Researcher: The surface this nanobody is to cover spans helices, strands and loops of a lipocalin family protein from Nibrella.

The target sequence is: MVTGSWQITTITASPAVTTSLGDVTDVISIYQQVVSPTCIAETQLTFSAAKRATRLSPTSCSSADKVFSWKGGTWTVKRNELVLTIDNDQPGKYFGTLTYTDVSVDGNTMTWKNRIDAGDFDNKPHVFTIKLTRIR

The starting nanobody is: QVQLQESGGGLVQAGGSLRLSCAASAAIFDLFTMGWYRQAPGKERAAAAAASPGGGATAADSVKGRFTISRDNAKNTVYLQMNSLKPEDTAVYYCAAEFTILGDLDYWGQGTQVTVSS

In silico complex, binder last:
């Protein structure tokens, strides 16, 4: 059941992403190099029974809007795909749809996959597995 | 924190060339897809070209064969080589850095004006 409040605990790449600093499989540590360490770990993602998706980040984290380009939207799950439709209510911010595959909930753990074709990142296809832990 | 600074815009005659540069301040430049977007007067901002960290490059159909994107990861800089410029290429060109795993994560430069005279 996707409904609830969640925090992201890991993001892993398979295969590893090739960078000038070496191969990277632990993607969340990279986000923490771009933003304050607390912005990722303490951000709460909420999926309500009314099909609203919301993001709440710490007030001390001014850079959260740069990591998560959205604050609110709607969510649906069809055939194990999570589709987020981002609100068009924030000037200069992204709006549209995001799709994650292989959505799985096992008690207090949820996983999603974001499948990226070649032509992004290091010009190789990657699967990013996002693991979330329920907090409510 | 990622900061983006564009340079290299200006006035050029049709058929001419310009090279835009975008310097990033962040140490993790290697993980971002770098792109150039342009906004012509009265139009919405549109993608022109993008380069992945591994060197994959794409270009919009309207500029294929004329614009070449490249990146120098050691200098945290992306370039847009614009050749055979046409008056319809007149626009503000924006550098952007995107990291889309959790949603669109984007950083934008302030833009640089390119004006192509007939």
């Amino acid at each position: 059941m996707v409904t609830g409040s969640w925090q992201i605990t890991t993001i892993t790449a398979s295969p590893a992403v090739t960078t000038s600093l070496g191969d990277v499989t632990d993607v969340i540590s990279i986000y923490q190099q771009v933003v304050s360490p607390t912005c990722i770990a303490e951000t709460q993602l909420t999926f309500s029974a009314a099909k609203r998706a919301t993001r709440l980040s710490p007030t001390s984290c001014s850079s959260a809007d740069k990591v998560f380009s959205w604050k609110g939207g709607t969510w649906t799950v069809k055939r194990n795909e999570l589709v987020l439709t981002i609100d068009n209510d924030q000037p200069g911010k992204y709006f549209g749809t995001l799709t994650y595959t292989d959505v799985s909930v096992d008690g207090n753990t949820m996983t999603w996959k974001n499948r990226i074709d070649a032509g992004d990142f290091d010009n190789k296809p990657h699967v990013f597995t996002i693991k979330l832990t329920r907090i409510r | 924190q990622v900061q983006l600074q564009e340079s290299g815009g200006g006035l050029v005659q049709a058929g001419g060339s310009l090279r835009l540069s975008c310097a990033a301040s962040a140490a993790i430049f290697d993980l971002f897809t770098m792109g150039w977007y342009r906004q012509a007067p009265g139009k919405e901002r549109a993608a022109a070209a993008a380069a992945s960290p591994g060197g994959g490059a794409t270009a919009a159909d309207s500029v294929k064969g004329r614009f070449t994107i490249s990146r120098d990861n050691a200098k945290n800089t992306v370039y847009l080589q614009m050749n055979s410029l046409k008056p319809e290429d007149t626009a503000v060109y924006y550098c952007a850095a995107e990291f889309t795993i959790l949603g669109d994560l984007d950083y934008w430069g302030q833009g640089t004006q390119v004006t192509v005279s007939s």

Modeller: Every structure and binding outcome here is computed, with nothing measured at the bench. Numbering runs sequentially along each chain, without an antibody scheme. All changes are to the binder, and each trial is compared with the best design so far, the reference.

Researcher: The first trial makes Ala27→Ser, Asp30→Ser and Leu31→Thr in CDR1, and Ile101→Met in CDR3. True or false: it binds about as well as the start?

Modeller: False; it is predicted to bind worse. Neither design has a reliable placement on the target, so contacts cannot explain why.

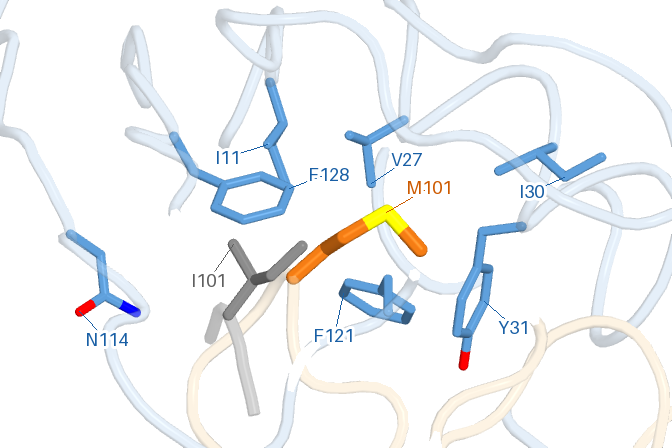
Ile101→Met near target Ile11, Tyr31 and Phe128, with the old side chain gray, the new one orange and target residues blue. Each close-up shows one of several predicted models, with close polar atoms joined by dashes; the discussion ignores those that don't recur across predictions.

Researcher: Where does the design stand with Asp30→Leu, Ser52→Phe in CDR2, Leu102→Asp and Asp104→Glu?

Modeller: Behind the reference in predicted binding. Its position on the target is again uncertain, leaving the cause open.

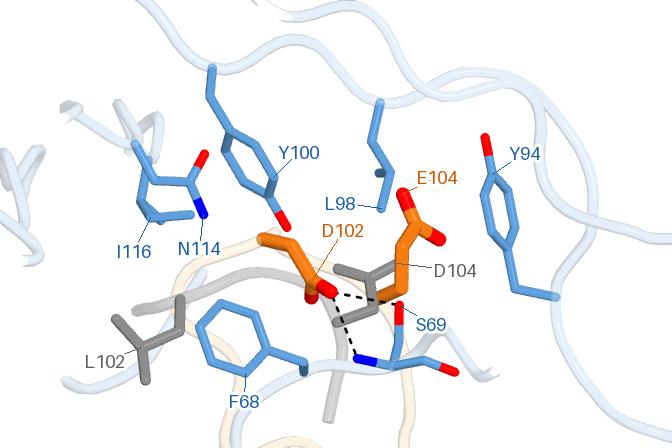
Leu102→Asp and Asp104→Glu near target Phe68, Ser69 and Tyr100, with the old binder laid onto the new pose.

Researcher: Does Pro53→Ala in CDR2, with Asp104→Glu and Leu105→Tyr in CDR3, strengthen the hold?

Modeller: No, predicted binding stays roughly where it was, still without trustworthy contacts. The start remains the reference.

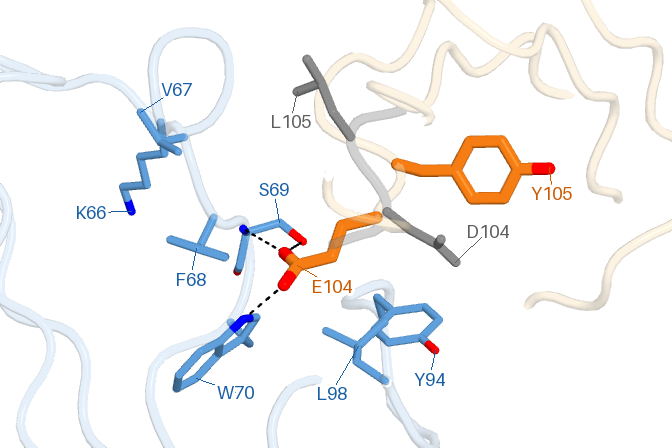
Asp104→Glu and Leu105→Tyr near target Val67, Phe68 and Ser69.

Researcher: With Asp30→Ser, Ser52→Thr and Leu102→Val, one in each CDR, would you call the binder stronger or weaker?

Modeller: Stronger, by prediction, and all three carry forward. The binder now has a defined pose: Ser30 rests against target Thr19, Thr52 grazes target Asp120, and Val102 nestles against target Ile8 and Ile130. Compact, nonpolar valine plausibly suits those strand isoleucines, though no change can be credited alone.

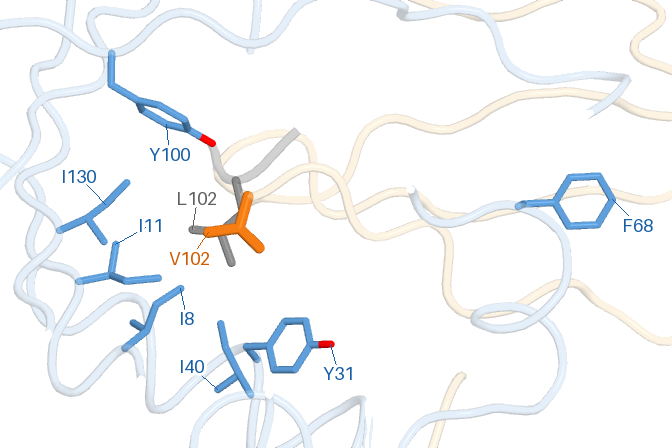
Leu102→Val near target Ile8, Ile11 and Ile130.

Researcher: Take Ala27→Tyr, Leu31→Phe and Phe32→Val in CDR1, plus Glu98→Val in CDR3. Is it true that binding stays about equal?

Modeller: In the reference, Ala27 skims target Leu21, Ile30, Gln33 and Val34; Leu31 meets target Val17, Ile30 and Phe121; Phe32 leans on target Val34; and Glu98 has no consistent partner. The claim is false: the variant is predicted to bind worse, and its placement becomes uncertain. The added rings may fit poorly, even on a nonpolar surface.

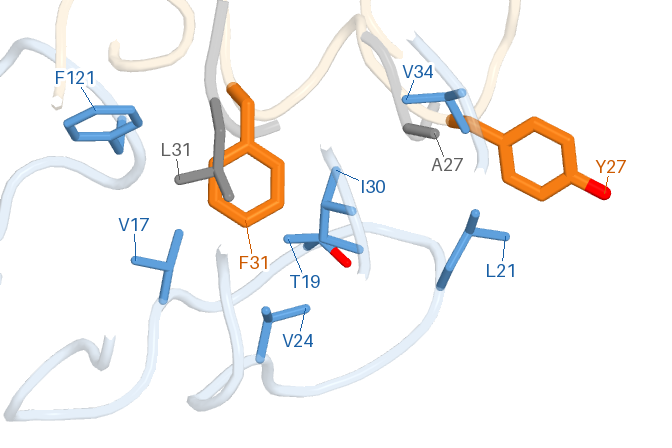
Leu31→Phe and Ala27→Tyr near target Val17, Leu21 and Ile30.

Researcher: Consider Ile28→Leu, Phe32→Glu, Val102→Ile and Gly103→Asp. Ile28 and Phe32 share target Val34, Val102 meets target Ile8 and Ile130, and Gly103 brushes target Ser69, Trp70 and Leu98. Where does this variant stand?

Modeller: Far behind the reference in the predictions, with no dependable pose. Placing carboxylates beside largely nonpolar residues may cost them their water without supplying a partner.

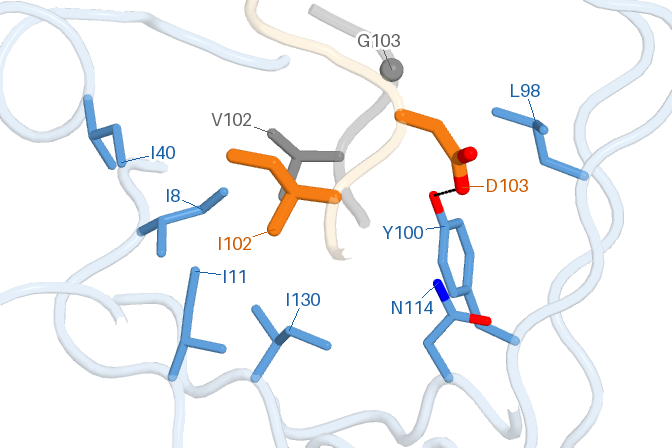
Val102→Ile and Gly103→Asp near target Ile8, Leu98 and Ile130.

Researcher: Do Glu98→Arg, Val102→Pro and Leu105→Ile, all in CDR3, tighten the grip?

Modeller: Beforehand, Glu98 lacks a steady contact, Val102 sits against target Ile8 and Ile130, and the Leu105 backbone hydrogen-bonds to target Ser69. With the changes, predicted binding gets weaker and the pose is unresolved. Proline restricts the backbone and removes an amide hydrogen, which might distort the loop.

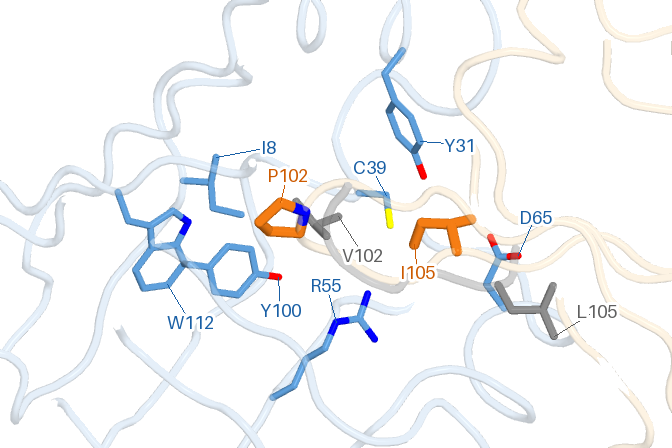
Val102→Pro and Leu105→Ile near target Ile8, Tyr31 and Arg55.

Researcher: Ser30→Tyr, Thr52→Arg and Val102→Phe replace residues lying against target Thr19, just reaching Asp120, and resting on Ile8 and Ile130, respectively. Stronger or weaker?

Modeller: Much weaker, as modelled, and the binder cannot be placed reliably. All three side chains grow considerably, so crowding is a reasonable guess.

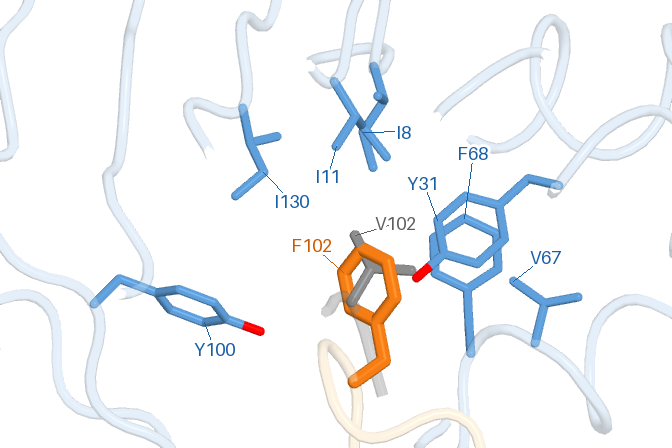
Val102→Phe near target Ile8, Tyr31 and Ile130.

Researcher: Now Ile28→Thr, Val102→Gly, Gly103→Phe and Asp106→Glu. Ile28 contacts target Val34 and Val102 the strand isoleucines, while Gly103 grazes the target's Trp70 region and Asp106 its Ala64. True or false: binding is about equal?

Modeller: False; it is predicted to be far worse, with no clear binding position. Threonine and glycine give up nonpolar surface, which the new phenylalanine may be unable to replace.

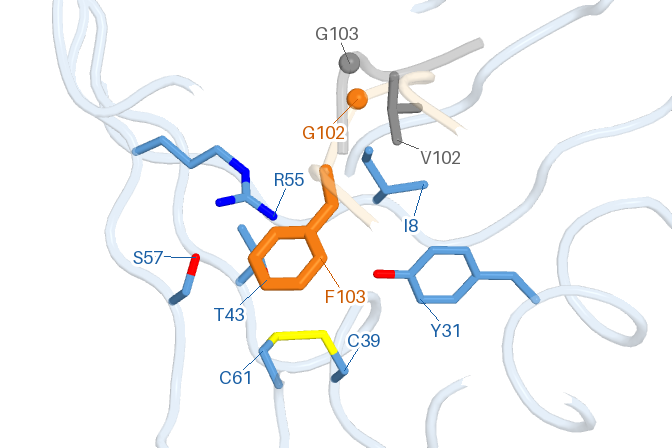
Gly103→Phe and Val102→Gly near target Ile8, Tyr31 and Arg55, with the variant laid onto the earlier design's pose.

Researcher: Where do Ala26→Ile in CDR1, with Phe99→Arg and Ile101→Lys in CDR3, leave the design?

Modeller: Ala26 touches target Leu21, and Phe99 lies on the target helix at Val27 and Tyr31. Ile101 meets target Phe128, while its backbone hydrogen-bonds to target Tyr100 and Asn114. The variant falls far behind in computed binding, without a settled pose. Positive charges probably suit these hydrophobic contacts poorly.

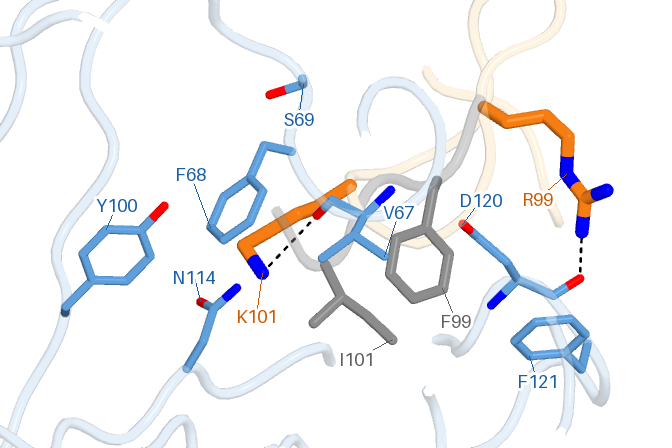
Ile101→Lys and Phe99→Arg near target Tyr100, Asn114 and Phe121.

Researcher: Do Ile28→Glu, Val102→Ala and Asp104→Lys strengthen binding? Ile28 rests on target Val34 and Val102 on target Ile8 and Ile130. Asp104 lies against target Tyr31, hydrogen-bonds to it, and forms a salt bridge with target Arg55.

Modeller: No, predicted binding gets much weaker, and no new contacts can be trusted. Lysine could turn the attraction to target Arg55 into repulsion, while the other changes likely erode nonpolar packing.

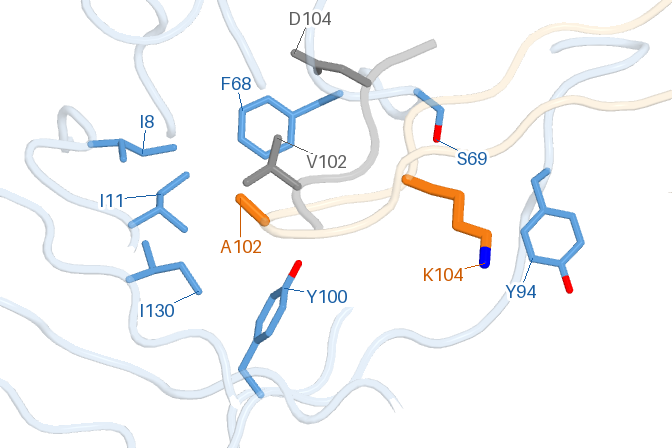
Val102→Ala and Asp104→Lys near target Ile8, Ser69 and Ile130.

Researcher: Suppose Ser30→Pro, Phe99→Tyr, Thr100→Val and Tyr107→Phe are made. Ser30 contacts target Thr19, Phe99 target Val27 and Tyr31, and Tyr107 target Val35; Thr100 just reaches target Asn114. Is the result stronger or weaker?

Modeller: Weaker, the prediction says, with an uncertain pose. Proline might strain CDR1, or the hydroxyl at binder position 99 might be awkward to bury, but the trial cannot separate these.

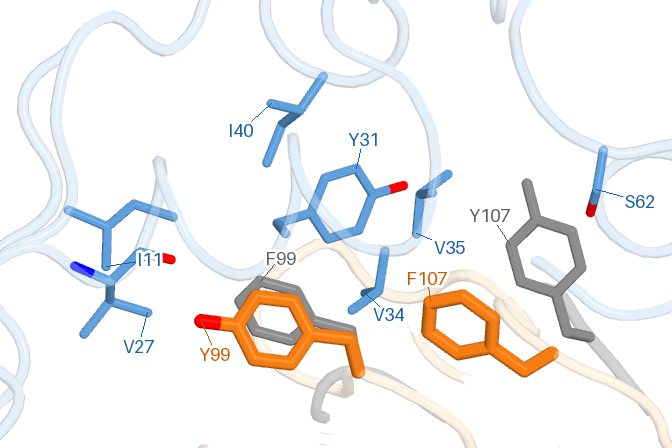
Tyr107→Phe and Phe99→Tyr near target Val27, Tyr31 and Val35, with the variant laid onto the earlier design's pose.

Researcher: Thr100→Arg and Asp106→Glu alter light contacts with target Asn114 and Ala64, and Val102→Pro alters the packing against target Ile8 and Ile130. True or false: this variant binds about like the reference?

Modeller: False; it is expected to bind far worse and has no reliable placement. Both trials with proline at 102 lose, which suggests it disturbs CDR3, although both also introduce an arginine.

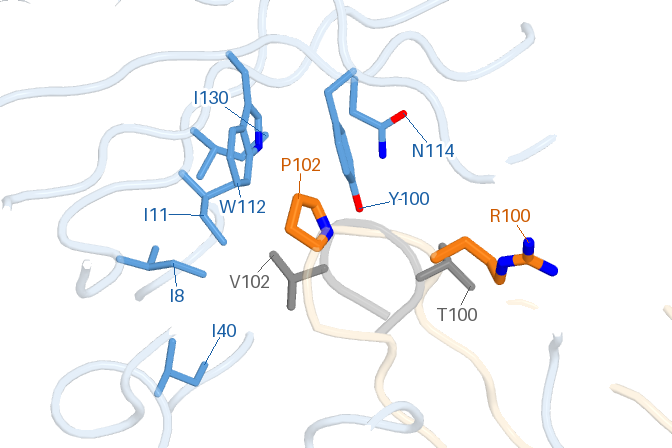
Val102→Pro and Thr100→Arg near target Ile8, Asn114 and Ile130.

Researcher: Take Ala27→Val, Gly103→Leu, Asp106→Val and Tyr107→Phe. Ala27 skims target Leu21 and the helix around Val34, Gly103 brushes target Ser69, Trp70 and Leu98, Asp106 grazes target Ala64, and Tyr107 leans on target Val35. Where does this stand?

Modeller: Far ahead in predicted binding, so it becomes the reference. Leu103 sits among target Ile8, Ile40, Leu45, Arg55, Phe68 and Trp70. Val27 meets target Val34, Phe107 meets target Val34 and Val67, and Val106 forms a backbone-to-backbone hydrogen bond with target Val67.

The pose also shifts. Binder Ser30 trades target Thr19 for Leu21, the Gly54 backbone bonds to target Asn123, Phe99 gains target Ile30, and Leu31 loses target Val17 and Phe121. Leucine plausibly fills a mostly hydrophobic pocket that glycine cannot, but the gain belongs to the four changes together.

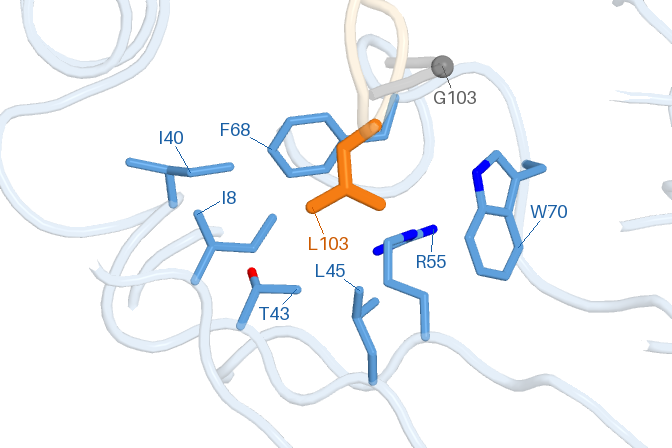
Gly103→Leu near target Ile40, Leu45, Phe68 and Trp70.

Researcher: Do Leu31→Asp, Phe32→Ala, Asp104→Glu and Phe107→Met strengthen that hold?

Modeller: Leu31 now rests on target Thr19 and Ile30, Phe32 grazes target Ile30 and Val34, Asp104 makes backbone hydrogen bonds with target Ser69, and Phe107 covers target Val34 and Val67. With the changes, predicted binding gets much weaker and the pose becomes unreliable. Lost hydrophobic packing, with a charge beside target Ile30, is a likely cause.

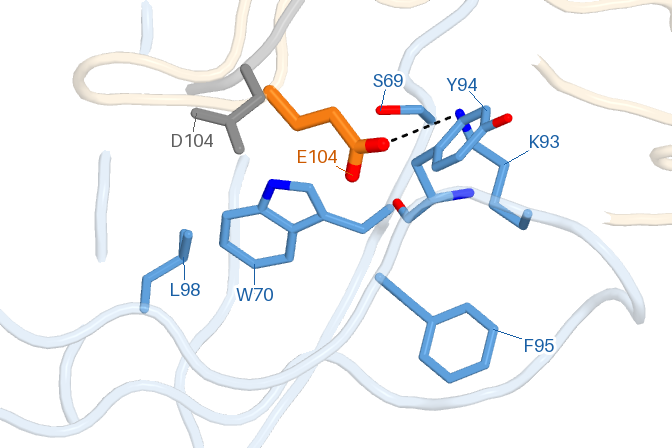
Asp104→Glu near target Ser69, Trp70 and Tyr94.

Researcher: Which design is best overall?

Modeller: The one combining Asp30→Ser, Ser52→Thr and Leu102→Val with Ala27→Val, Gly103→Leu, Asp106→Val and Tyr107→Phe. It is predicted to bind far better than the start, with moderate confidence in its interface.

Its sequence is: QVQLQESGGGLVQAGGSLRLSCAASAVIFSLFTMGWYRQAPGKERAAAAAATPGGGATAADSVKGRFTISRDNAKNTVYLQMNSLKPEDTAVYYCAAEFTIVLDLVFWGQGTQVTVSS

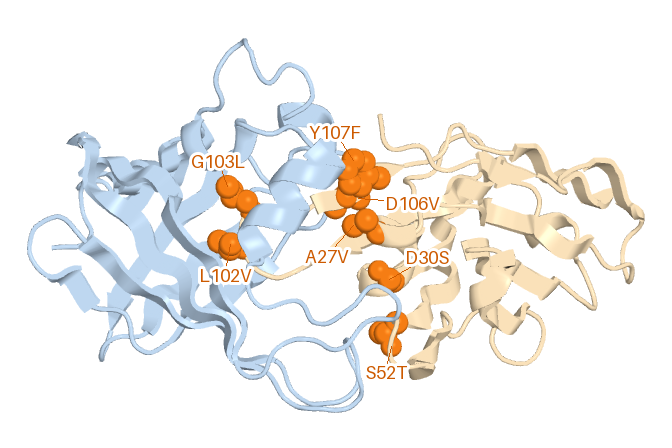
The whole final complex, with the target pale blue, the binder pale orange and side chains that differ from the start as orange spheres.

Researcher: What does this target want from a binder?

Modeller: The predictions favor a largely hydrophobic CDR3. That means phenylalanines at 99 and 107 against the target helix running through Tyr31 and Val34, Ile101 against target Phe121 and Phe128, compact Val102 on the target's strands, Leu103 in the pocket by target Phe68 and Trp70, and Leu105 by target Val35 and Val67. Backbone hydrogen bonds at binder positions 101, 102, 104 and 106 appear to secure the loop. Alongside, small or aliphatic CDR1 residues at 26, 27, 30 and 31 cover target Thr19, Leu21, Ile30 and Val34, while CDR2 residues 52 to 54 meet the target loop around Phe121.

The predictions disfavor combinations that put charges at binder positions 28, 31, 32, 99, 101 or 103, bulky rings at 27, 30 or 31, or proline, tiny or aromatic residues at 102. Since every trial makes several changes, each single-position preference remains an inference.